A protein surface that combines an exposed β-strand edge with a largely nonpolar face poses two chemical problems at once. The strand offers backbone amides and carbonyls, which require a partner in the proper register, while the face requires side chains of complementary shape. The target here, a thioesterase domain-containing protein, presents such a site to an 80-residue minibinder. None of the binders has been made or assayed, and all structures and binding effects are computed.

The target sequence is: MSLVLGQKIVFERTFVAADVTQFTAVSQDEGVHHVTPDEHGRLVVHGLLTATLPTKVGGAHDVLARTMLFEFVRPVYSGDTIRCEVEIVELGQDEKQRTQLKATFVCQNQHEKTVLSGYFEGVIL

The starting binder sequence is: SEEEERELAELLARDEVLAAVQMAPEFLGSPAAGSAERIDVTTDENRLRIDFHGIDEDAVPAEYEITQISEDHYRAVPKR

The predicted pose of the binder on its target:
Amino acid sequence: MSLVLGQKIVFERTFVAADVTQFTAVSQDEGVHHVTPDEHGRLVVHGLLTATLPTKVGGAHDVLARTMLFEFVRPVYSGDTIRCEVEIVELGQDEKQRTQLKATFVCQNQHEKTVLSGYFEGVIL
Amino acid sequence: SEEEERELAELLARDEVLAAVQMAPEFLGSPAAGSAERIDVTTDENRLRIDFHGIDEDAVPAEYEITQISEDHYRAVPKR
Repeated sequence: MSLVLGQKIVFERTFVAADVTQFTAVSQDEGVHHVTPDEHGRLVVHGLLTATLPTKVGGAHDVLARTMLFEFVRPVYSGDTIRCEVEIVELGQDEKQRTQLKATFVCQNQHEKTVLSGYFEGVIL
Repeated sequence: SEEEERELAELLARDEVLAAVQMAPEFLGSPAAGSAERIDVTTDENRLRIDFHGIDEDAVPAEYEITQISEDHYRAVPKR
């Protein structure tokens, strides 16, 4: 299991209403947009639920995160398919000889519109 | 409209801050974050930032006491 500088990792997921309902219960974020469908029968997906796509890289590589930044660019709705691209932009060693990394990410919906961007930084245990 | 989507994105960033503080150790893929001495979640317009301070890999994960520092800043520290 190895990461390399400049590596791009892609994930894709379709979020459905059931996902939003489960996340509402787990997060206790019952904001009206997450629990009451709009005029088209859609729920707004929590920003943090969308954020699980880029943070999967951290979990897959045992990253101990120090910083995460999320820019919520557009709403995500139940039924949307989100494609997330994660790029490793820094990879080296910290003062304790652990692998230190920074990754940037951009997530787009099925219309190729950006919904989420940002980065995370941390060390690999 | 583009402006309406931006306004919703800003609202979502603000609405997510408490959930981020509550869920950050367990949900965002940072297995040792549950032992952080302090977690700071801040917002600025449509941006949400999470900082994990003082993570002790040997500590037992704790329940967190959440404090609102300002309109745009929540902090979690371990309960005693």

In the starting model, the binder's second strand pairs with the target strand running from Arg66 to Phe72. The binder's first helix lies across target Pro75, Phe72 and Leu48, and the following loop reaches target Thr52 and Met68. Each trial mutates the best design so far, called the parent sequence, and is compared with it. Mutations always refer to the binder.

The first trial is Ala9→Val/Tyr74→Phe, under which interaction with the target is predicted to be essentially unaffected. In the first helix, Ala9 touches target Phe72, and the branched valine also reaches Arg74 and Pro75. Binder position 74, in the fourth strand, makes no lasting target contact as either tyrosine or phenylalanine. Additional contact need not raise the predicted affinity, and the parent sequence stays.

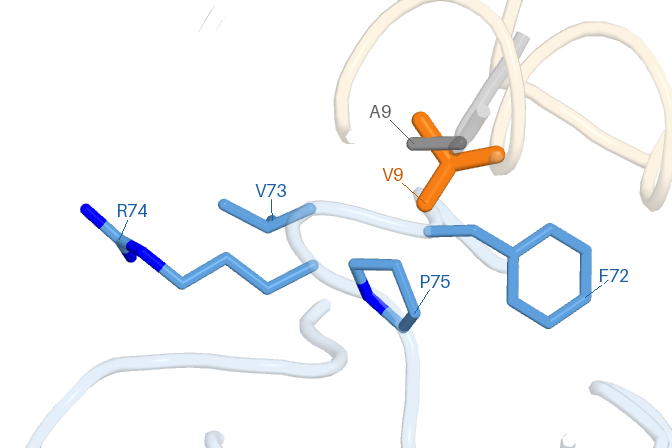
Ala9→Val beside target Phe72, Arg74 and Pro75, with the old side chain gray, the new one orange and target residues blue. Throughout, dashed lines are the polar contacts of just the one model drawn; the text counts only contacts that most of the models share.

The Glu5→Pro/Glu16→Asp/Arg49→Gln variant shows about the same modelled binding. Pro5 retains the contact with target Pro75. The shorter Asp16 leaves target His46 and hydrogen-bonds to the backbone of target Gly47 and Leu48, but remains near the like charge of Asp29. On the pairing strand, Gln49 gives up target Leu69 and a hydrogen bond to Tyr119 for contact with Thr67. These exchanges are not retained.

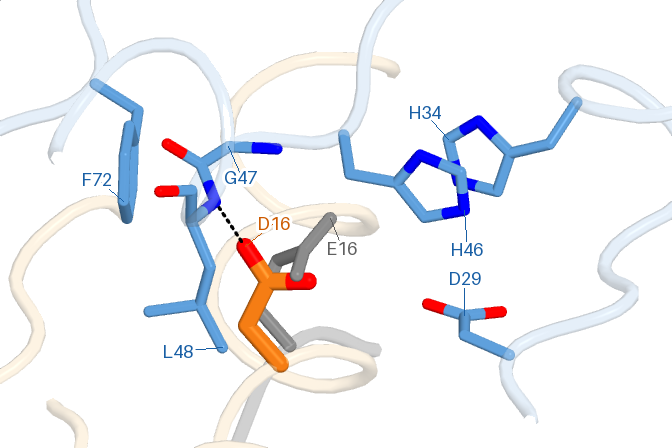
Glu16→Asp with target Asp29, His46, Gly47 and Leu48.

With Ala32→Leu/Arg47→Lys/Ala62→Pro installed, the design is expected to be an equivalent binder. Leu32, in a loop, only grazes target Val63, Leu64 and Ala65, where alanine grazed Leu64. Lys47, on the pairing strand, lies against target Glu71 as arginine did, and loop position 62 stays clear of the target. Little changes at the interface, and the parent stands.

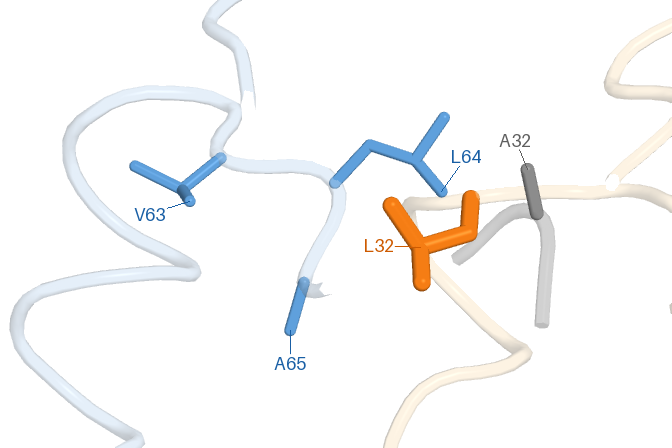
Ala32→Leu near target Val63, Leu64 and Ala65.

The Leu8→Ser/Phe52→Ile variant is predicted to bind on par with the parent. The small Ser8, in the first helix, loses target His33 but keeps Pro75. Ile52 loses target Ala65 but preserves the backbone pairing with Arg66, which may matter more than the aromatic ring. Neither mutation is kept.

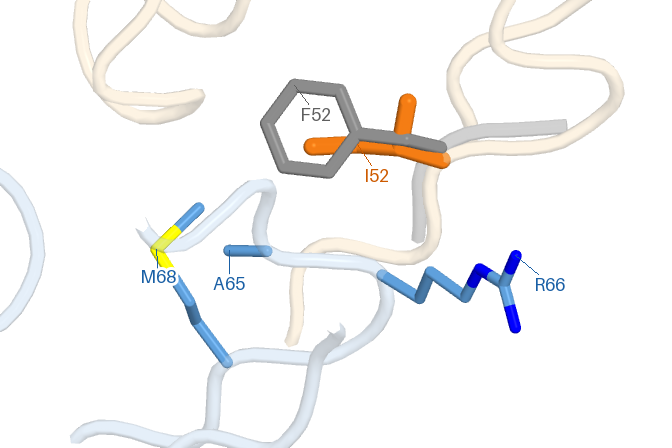
Phe52→Ile with target Ala65, Arg66 and Met68.

The binder bearing Glu5→Lys/Ala13→His/Asp51→His is predicted to engage the target less tightly than the parent does. Lys5 no longer holds target Pro75, and His13 loses Phe72, although His51 preserves the strand's hydrogen bond to target Thr67. Neighboring helix contacts also rearrange. A bulky polar imidazole may suit the surface of Phe72 poorly, and lysine brings positive charge toward target Arg74, but these effects cannot be separated. The variant is discarded.

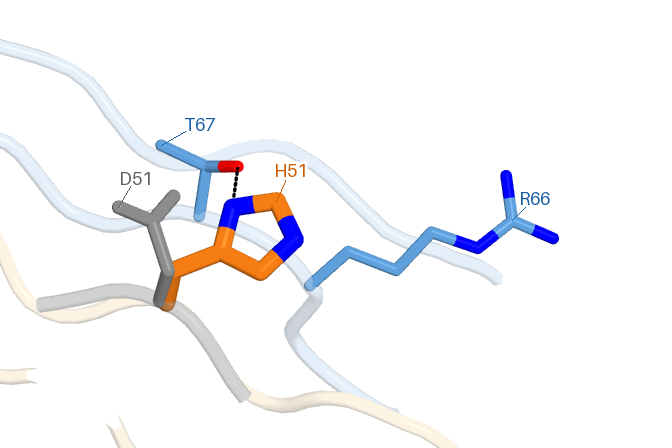
Asp51→His beside target Arg66 and Thr67.

The computed affinity of Ala9→Ile/Glu16→Leu/Arg47→Val, set against the parent, comes out about even. Ile9 reaches the same target residues as valine did, and Val47 adds target Leu69 to its Glu71 contact. Leu16 removes the charge near target Asp29 and touches Phe72, but forfeits the hydrogen bond to Gly47. Gains and losses may cancel, and the parent is unchanged.

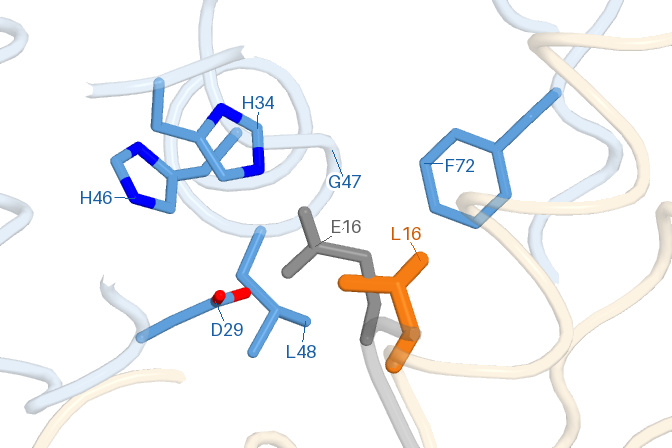
Glu16→Leu among target Asp29, Gly47, Leu48 and Phe72.

Under Phe27→Leu/Leu28→Phe/Ile55→Thr, the modelled interaction is largely unaffected. The aromatic ring in effect moves along the loop. Phe28 extends leucine's contacts with target Leu48 and Met68 to Ala51, Thr55 and Phe70, while Leu27 only brushes Phe23 and Thr52, which phenylalanine had contacted firmly. Thr55 of the binder keeps target Leu64. Packing seems merely redistributed, and the mutations are dropped.

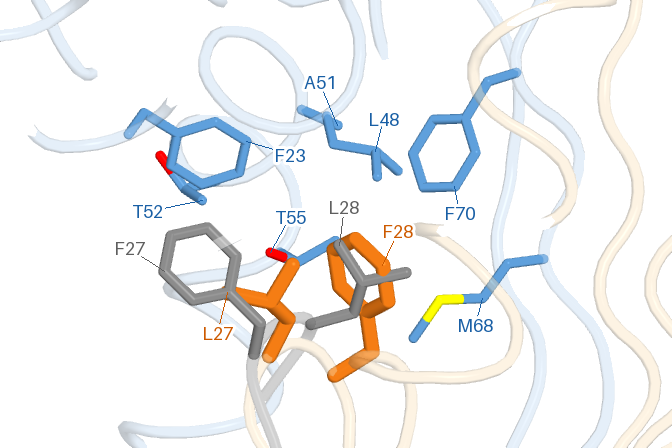
Phe27→Leu/Leu28→Phe with target Phe23, Leu48, Thr52, Met68 and Phe70.

The Ala9→Val/Glu57→Asp variant shows no clear change in predicted binding. Valine again adds target Arg74 and Pro75. In the loop after the pairing strand, the shorter Asp57 keeps target Leu125 but loses the salt bridge to Arg98, suggesting that this ion pair is dispensable. The parent remains in place.

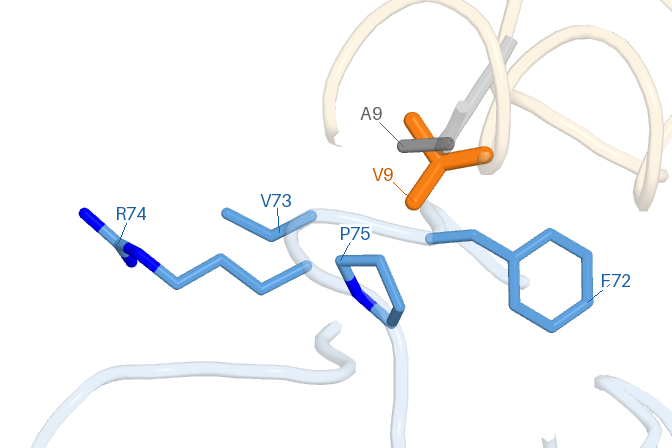
Ala9→Val with target Phe72, Val73, Arg74 and Pro75.

With Leu11→Tyr/Leu12→Phe/Met23→Ala installed, the design is expected to prove a comparable binder. Both new rings in the first helix settle against target His33, and Phe12 retains Val44 and Pro75. However, binder Leu8 loses His33, and Ala23 lacks methionine's reach to target Ser27. One set of contacts replaces another, and nothing is carried forward.

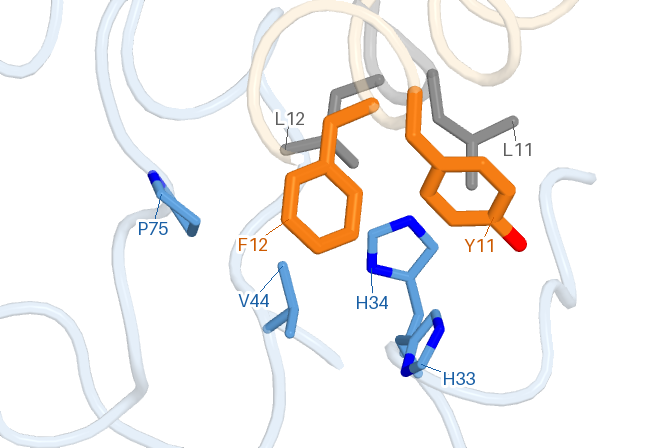
Leu11→Tyr/Leu12→Phe beside target His33, Val44 and Pro75.

The Ala13→Leu/Leu28→Pro/Ser30→Gly variant is predicted to bind more strongly than the parent. Leu13 offers target Phe72 a larger nonpolar surface than alanine did. Pro28 leaves target Leu48 and Met68 for Thr52, and its backbone hydrogen-bonds to target Thr55, while Gly30 remains peripheral. Binder Phe27 gains target Ala51, and binder Glu2 forms a salt bridge with Arg74. Proline restricts backbone geometry and glycine relaxes it, so together they may reseat the loop, though no mutation is tested alone. This becomes the parent sequence.

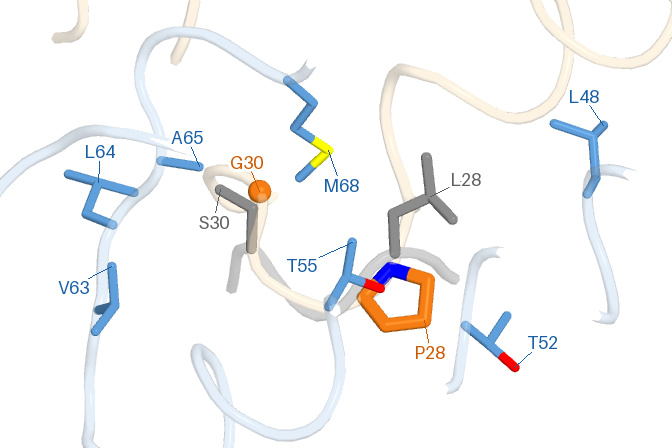
Leu28→Pro/Ser30→Gly near target Thr52, Thr55, Leu64 and Met68.

The binder bearing Leu8→Phe/Gln22→Arg/Phe27→Met engages the target more tightly in the prediction. In this parent, Leu8 touches only target Pro75, whereas Phe8 also spans His33 and Val44. Arg22, reaching farther than glutamine, hydrogen-bonds to the backbone of target Ser27 and touches Gln28. Met27 gives up target Phe70 but keeps Leu48, Ala51, Thr52, Thr55 and Met68, and its flexibility may help it fit among them. All three mutations are carried forward.

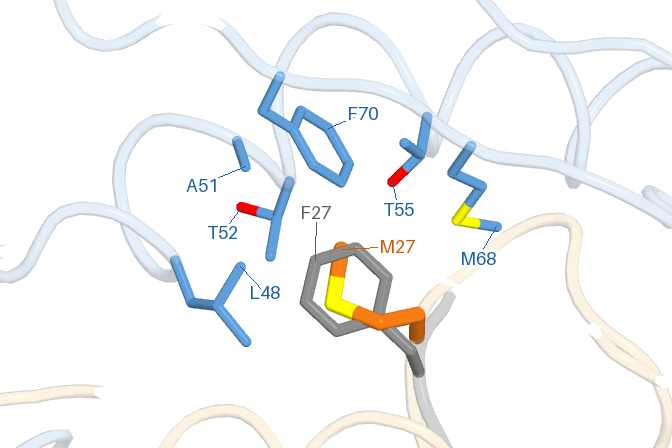
Phe27→Met among target Leu48, Ala51, Thr52, Thr55, Met68 and Phe70.

The predicted affinity of Arg14→Lys/Ser35→Gln, set against the parent, comes out ahead. Neither the helix position nor the loop position holds the target, before or after mutation. Elsewhere, binder Ile55 gains target Arg66, and binder Arg22 loses its hydrogen bond. The contacts do not explain the improvement, but the variant is the new parent.

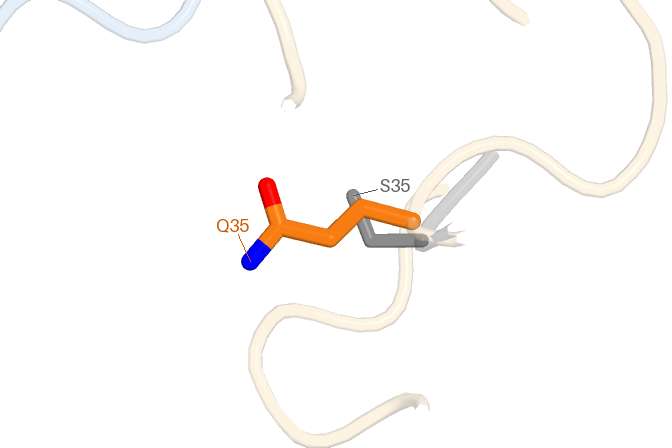
Ser35→Gln, with no target residue close enough to be drawn.

Under Arg22→Gln/Arg47→Lys/Leu48→Val, interaction is predicted to be disfavored. Gln22 loses arginine's light contact with target Ser27 and Gln28. Lys47 still touches target Glu71, but without the salt bridge that Arg47 makes in this parent. Val48 preserves the backbone pairing with target Phe70 and adds Phe72. Meanwhile, binder Glu2 and Glu5 lose their salt bridges to target Arg74, which may contribute to the decline. The parent is retained.

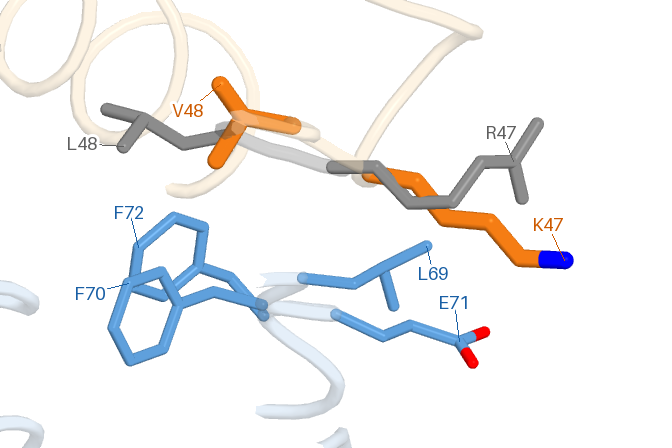
Arg47→Lys/Leu48→Val along target Leu69, Phe70, Glu71 and Phe72.

The Glu16→Phe/Pro31→Arg/Leu48→Pro variant shows far poorer computed binding. No reliable complex emerges, so only the parent's contacts can guide interpretation. Binder Leu48 pairs with the backbone of target Phe70, and proline, lacking an amide hydrogen, would probably disrupt that pairing. Phe16 puts a large ring where glutamate hydrogen-bonds to target His34 and Gly47, and Arg31 replaces a loop proline resting on target Leu64. Any of these could contribute, and all are discarded.

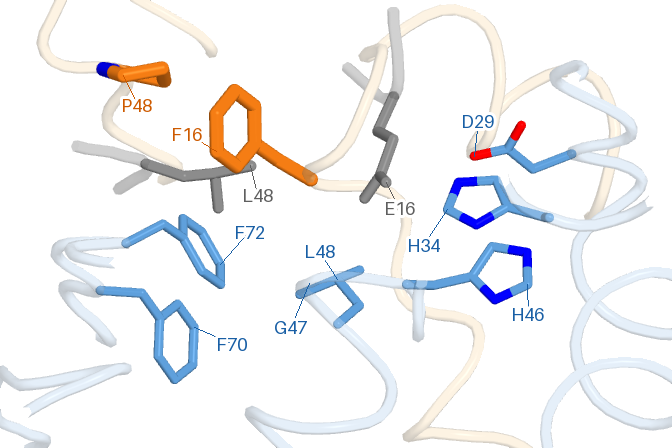
Glu16→Phe/Leu48→Pro laid onto the parent's pose, with target His34, Gly47, Phe70 and Phe72.

With Pro31→Tyr/Leu48→Tyr/Asp51→Tyr installed, the design is expected to be a much inferior binder. The binder shifts on the target. Tyr48 pairs with the backbone of target Phe72 instead of Phe70, Tyr31 moves from Leu64 to Met68, and Tyr51 trades the hydrogen bond to Thr67 for packing against Thr67 and Leu69. The added bulk seems incompatible with the original strand register, and the parent stays.

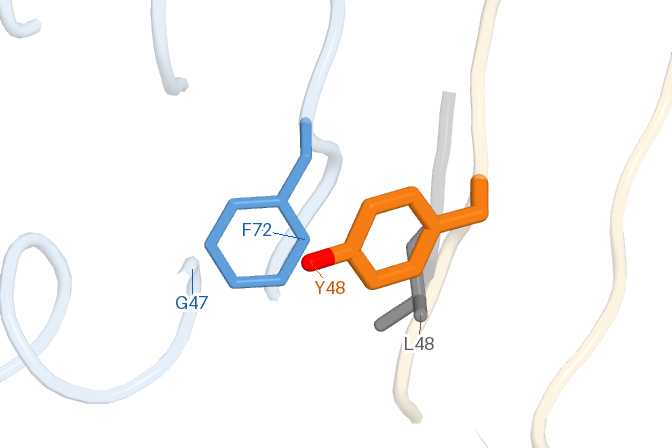
Leu48→Tyr near target Gly47 and Phe72, with the old binder laid onto the new pose.

The Arg47→Leu/Asp51→Glu/Pro78→Val variant is expected to show stronger binding than the parent. Leu47 lies against target Glu71 without a salt bridge, Glu51 loses the hydrogen bond to Thr67 and only skims that region, and Val78 does not hold the target. These contacts offer no explanation. Replacing proline in the fourth strand with strand-favoring valine might stabilize the binder, but that is conjecture. The variant becomes the parent.

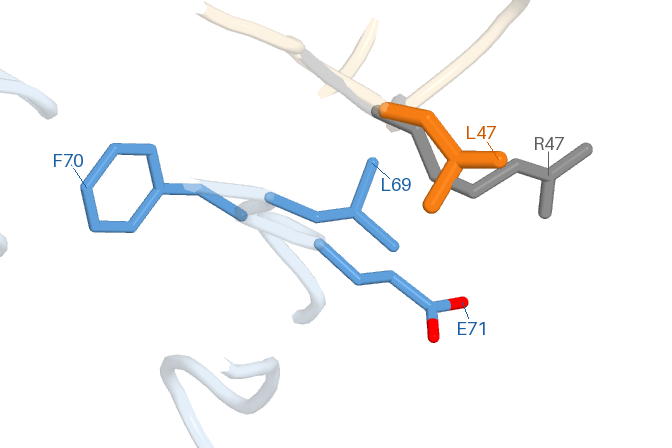
Arg47→Leu beside target Leu69, Phe70 and Glu71.

The binder bearing Phe8→Tyr/Phe52→Met/Glu57→Arg is predicted to engage the target far less tightly than the parent does. Tyr8 gains a hydrogen bond to target His33 but loses Val44. Met52 keeps the backbone pairing with target Arg66 but loses the ring's contacts with Arg66 and Met68. Arg57 still touches target Leu125, with its charge reversed in a region containing target Arg66 and Arg98. Lost packing and repulsion are both plausible causes, and the variant is set aside.

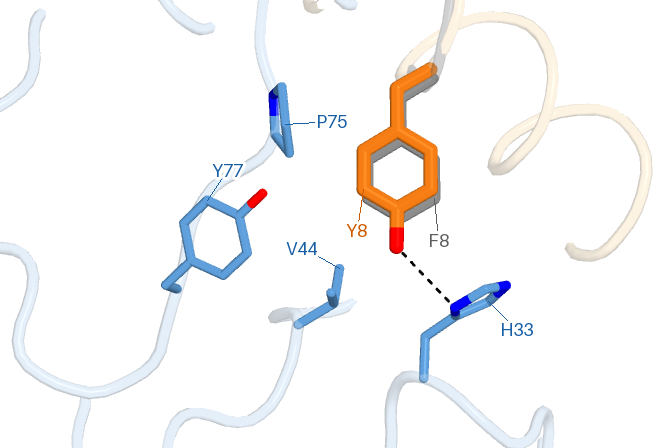
Phe8→Tyr with target His33, Val44, Pro75 and Tyr77.

The best design overall is therefore the parent formed by Arg47→Leu/Asp51→Glu/Pro78→Val, which also carries Ala13→Leu/Leu28→Pro/Ser30→Gly, Leu8→Phe/Gln22→Arg/Phe27→Met and Arg14→Lys/Ser35→Gln. It is predicted to bind far better than the starting design, with a confidently modelled interface.

Its sequence is: SEEEEREFAELLLKDEVLAAVRMAPEMPGGPAAGQAERIDVTTDENLLRIEFHGIDEDAVPAEYEITQISEDHYRAVVKR

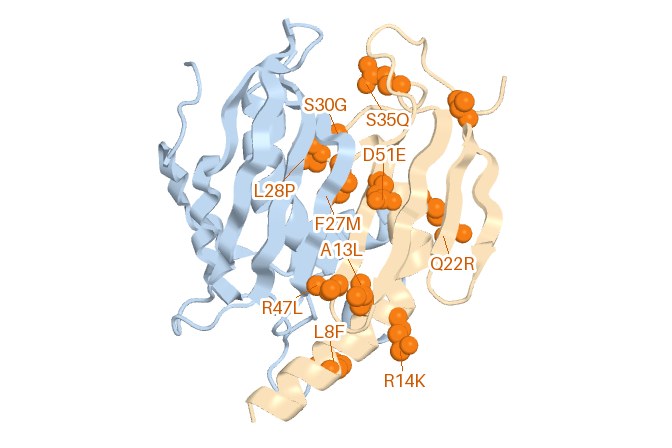
The final complex, with the target pale blue, the binder pale orange and side chains that differ from the start as orange spheres.

The predictions favor a binder that keeps its strand in register, with backbone hydrogen bonds from positions 46, 48, 50 and 52 to target Phe72, Phe70, Met68 and Arg66, respectively. Leucine suits position 48, since every variant replacing it fares worse, though always alongside other mutations. In the first helix, the favored arrangement is nonpolar, with Phe8 and Leu12 against target His33 and Val44 and Leu13 against Phe72, flanked by Glu2 and Glu5 paired with target Arg74. In the loop, flexible Met27 fills the patch around target Leu48 and Met68, while Pro28 meets Thr52 and Thr55. Binder positions 9 and 47 accept several side chains, and position 16 tolerates glutamate, aspartate or leucine.

The predictions argue against proline or clustered tyrosines in the pairing strand, and more tentatively against histidine at binder position 13 and positive charge at positions 5 and 57. Because the mutations arrive in groups, these preferences describe combinations more securely than single residues.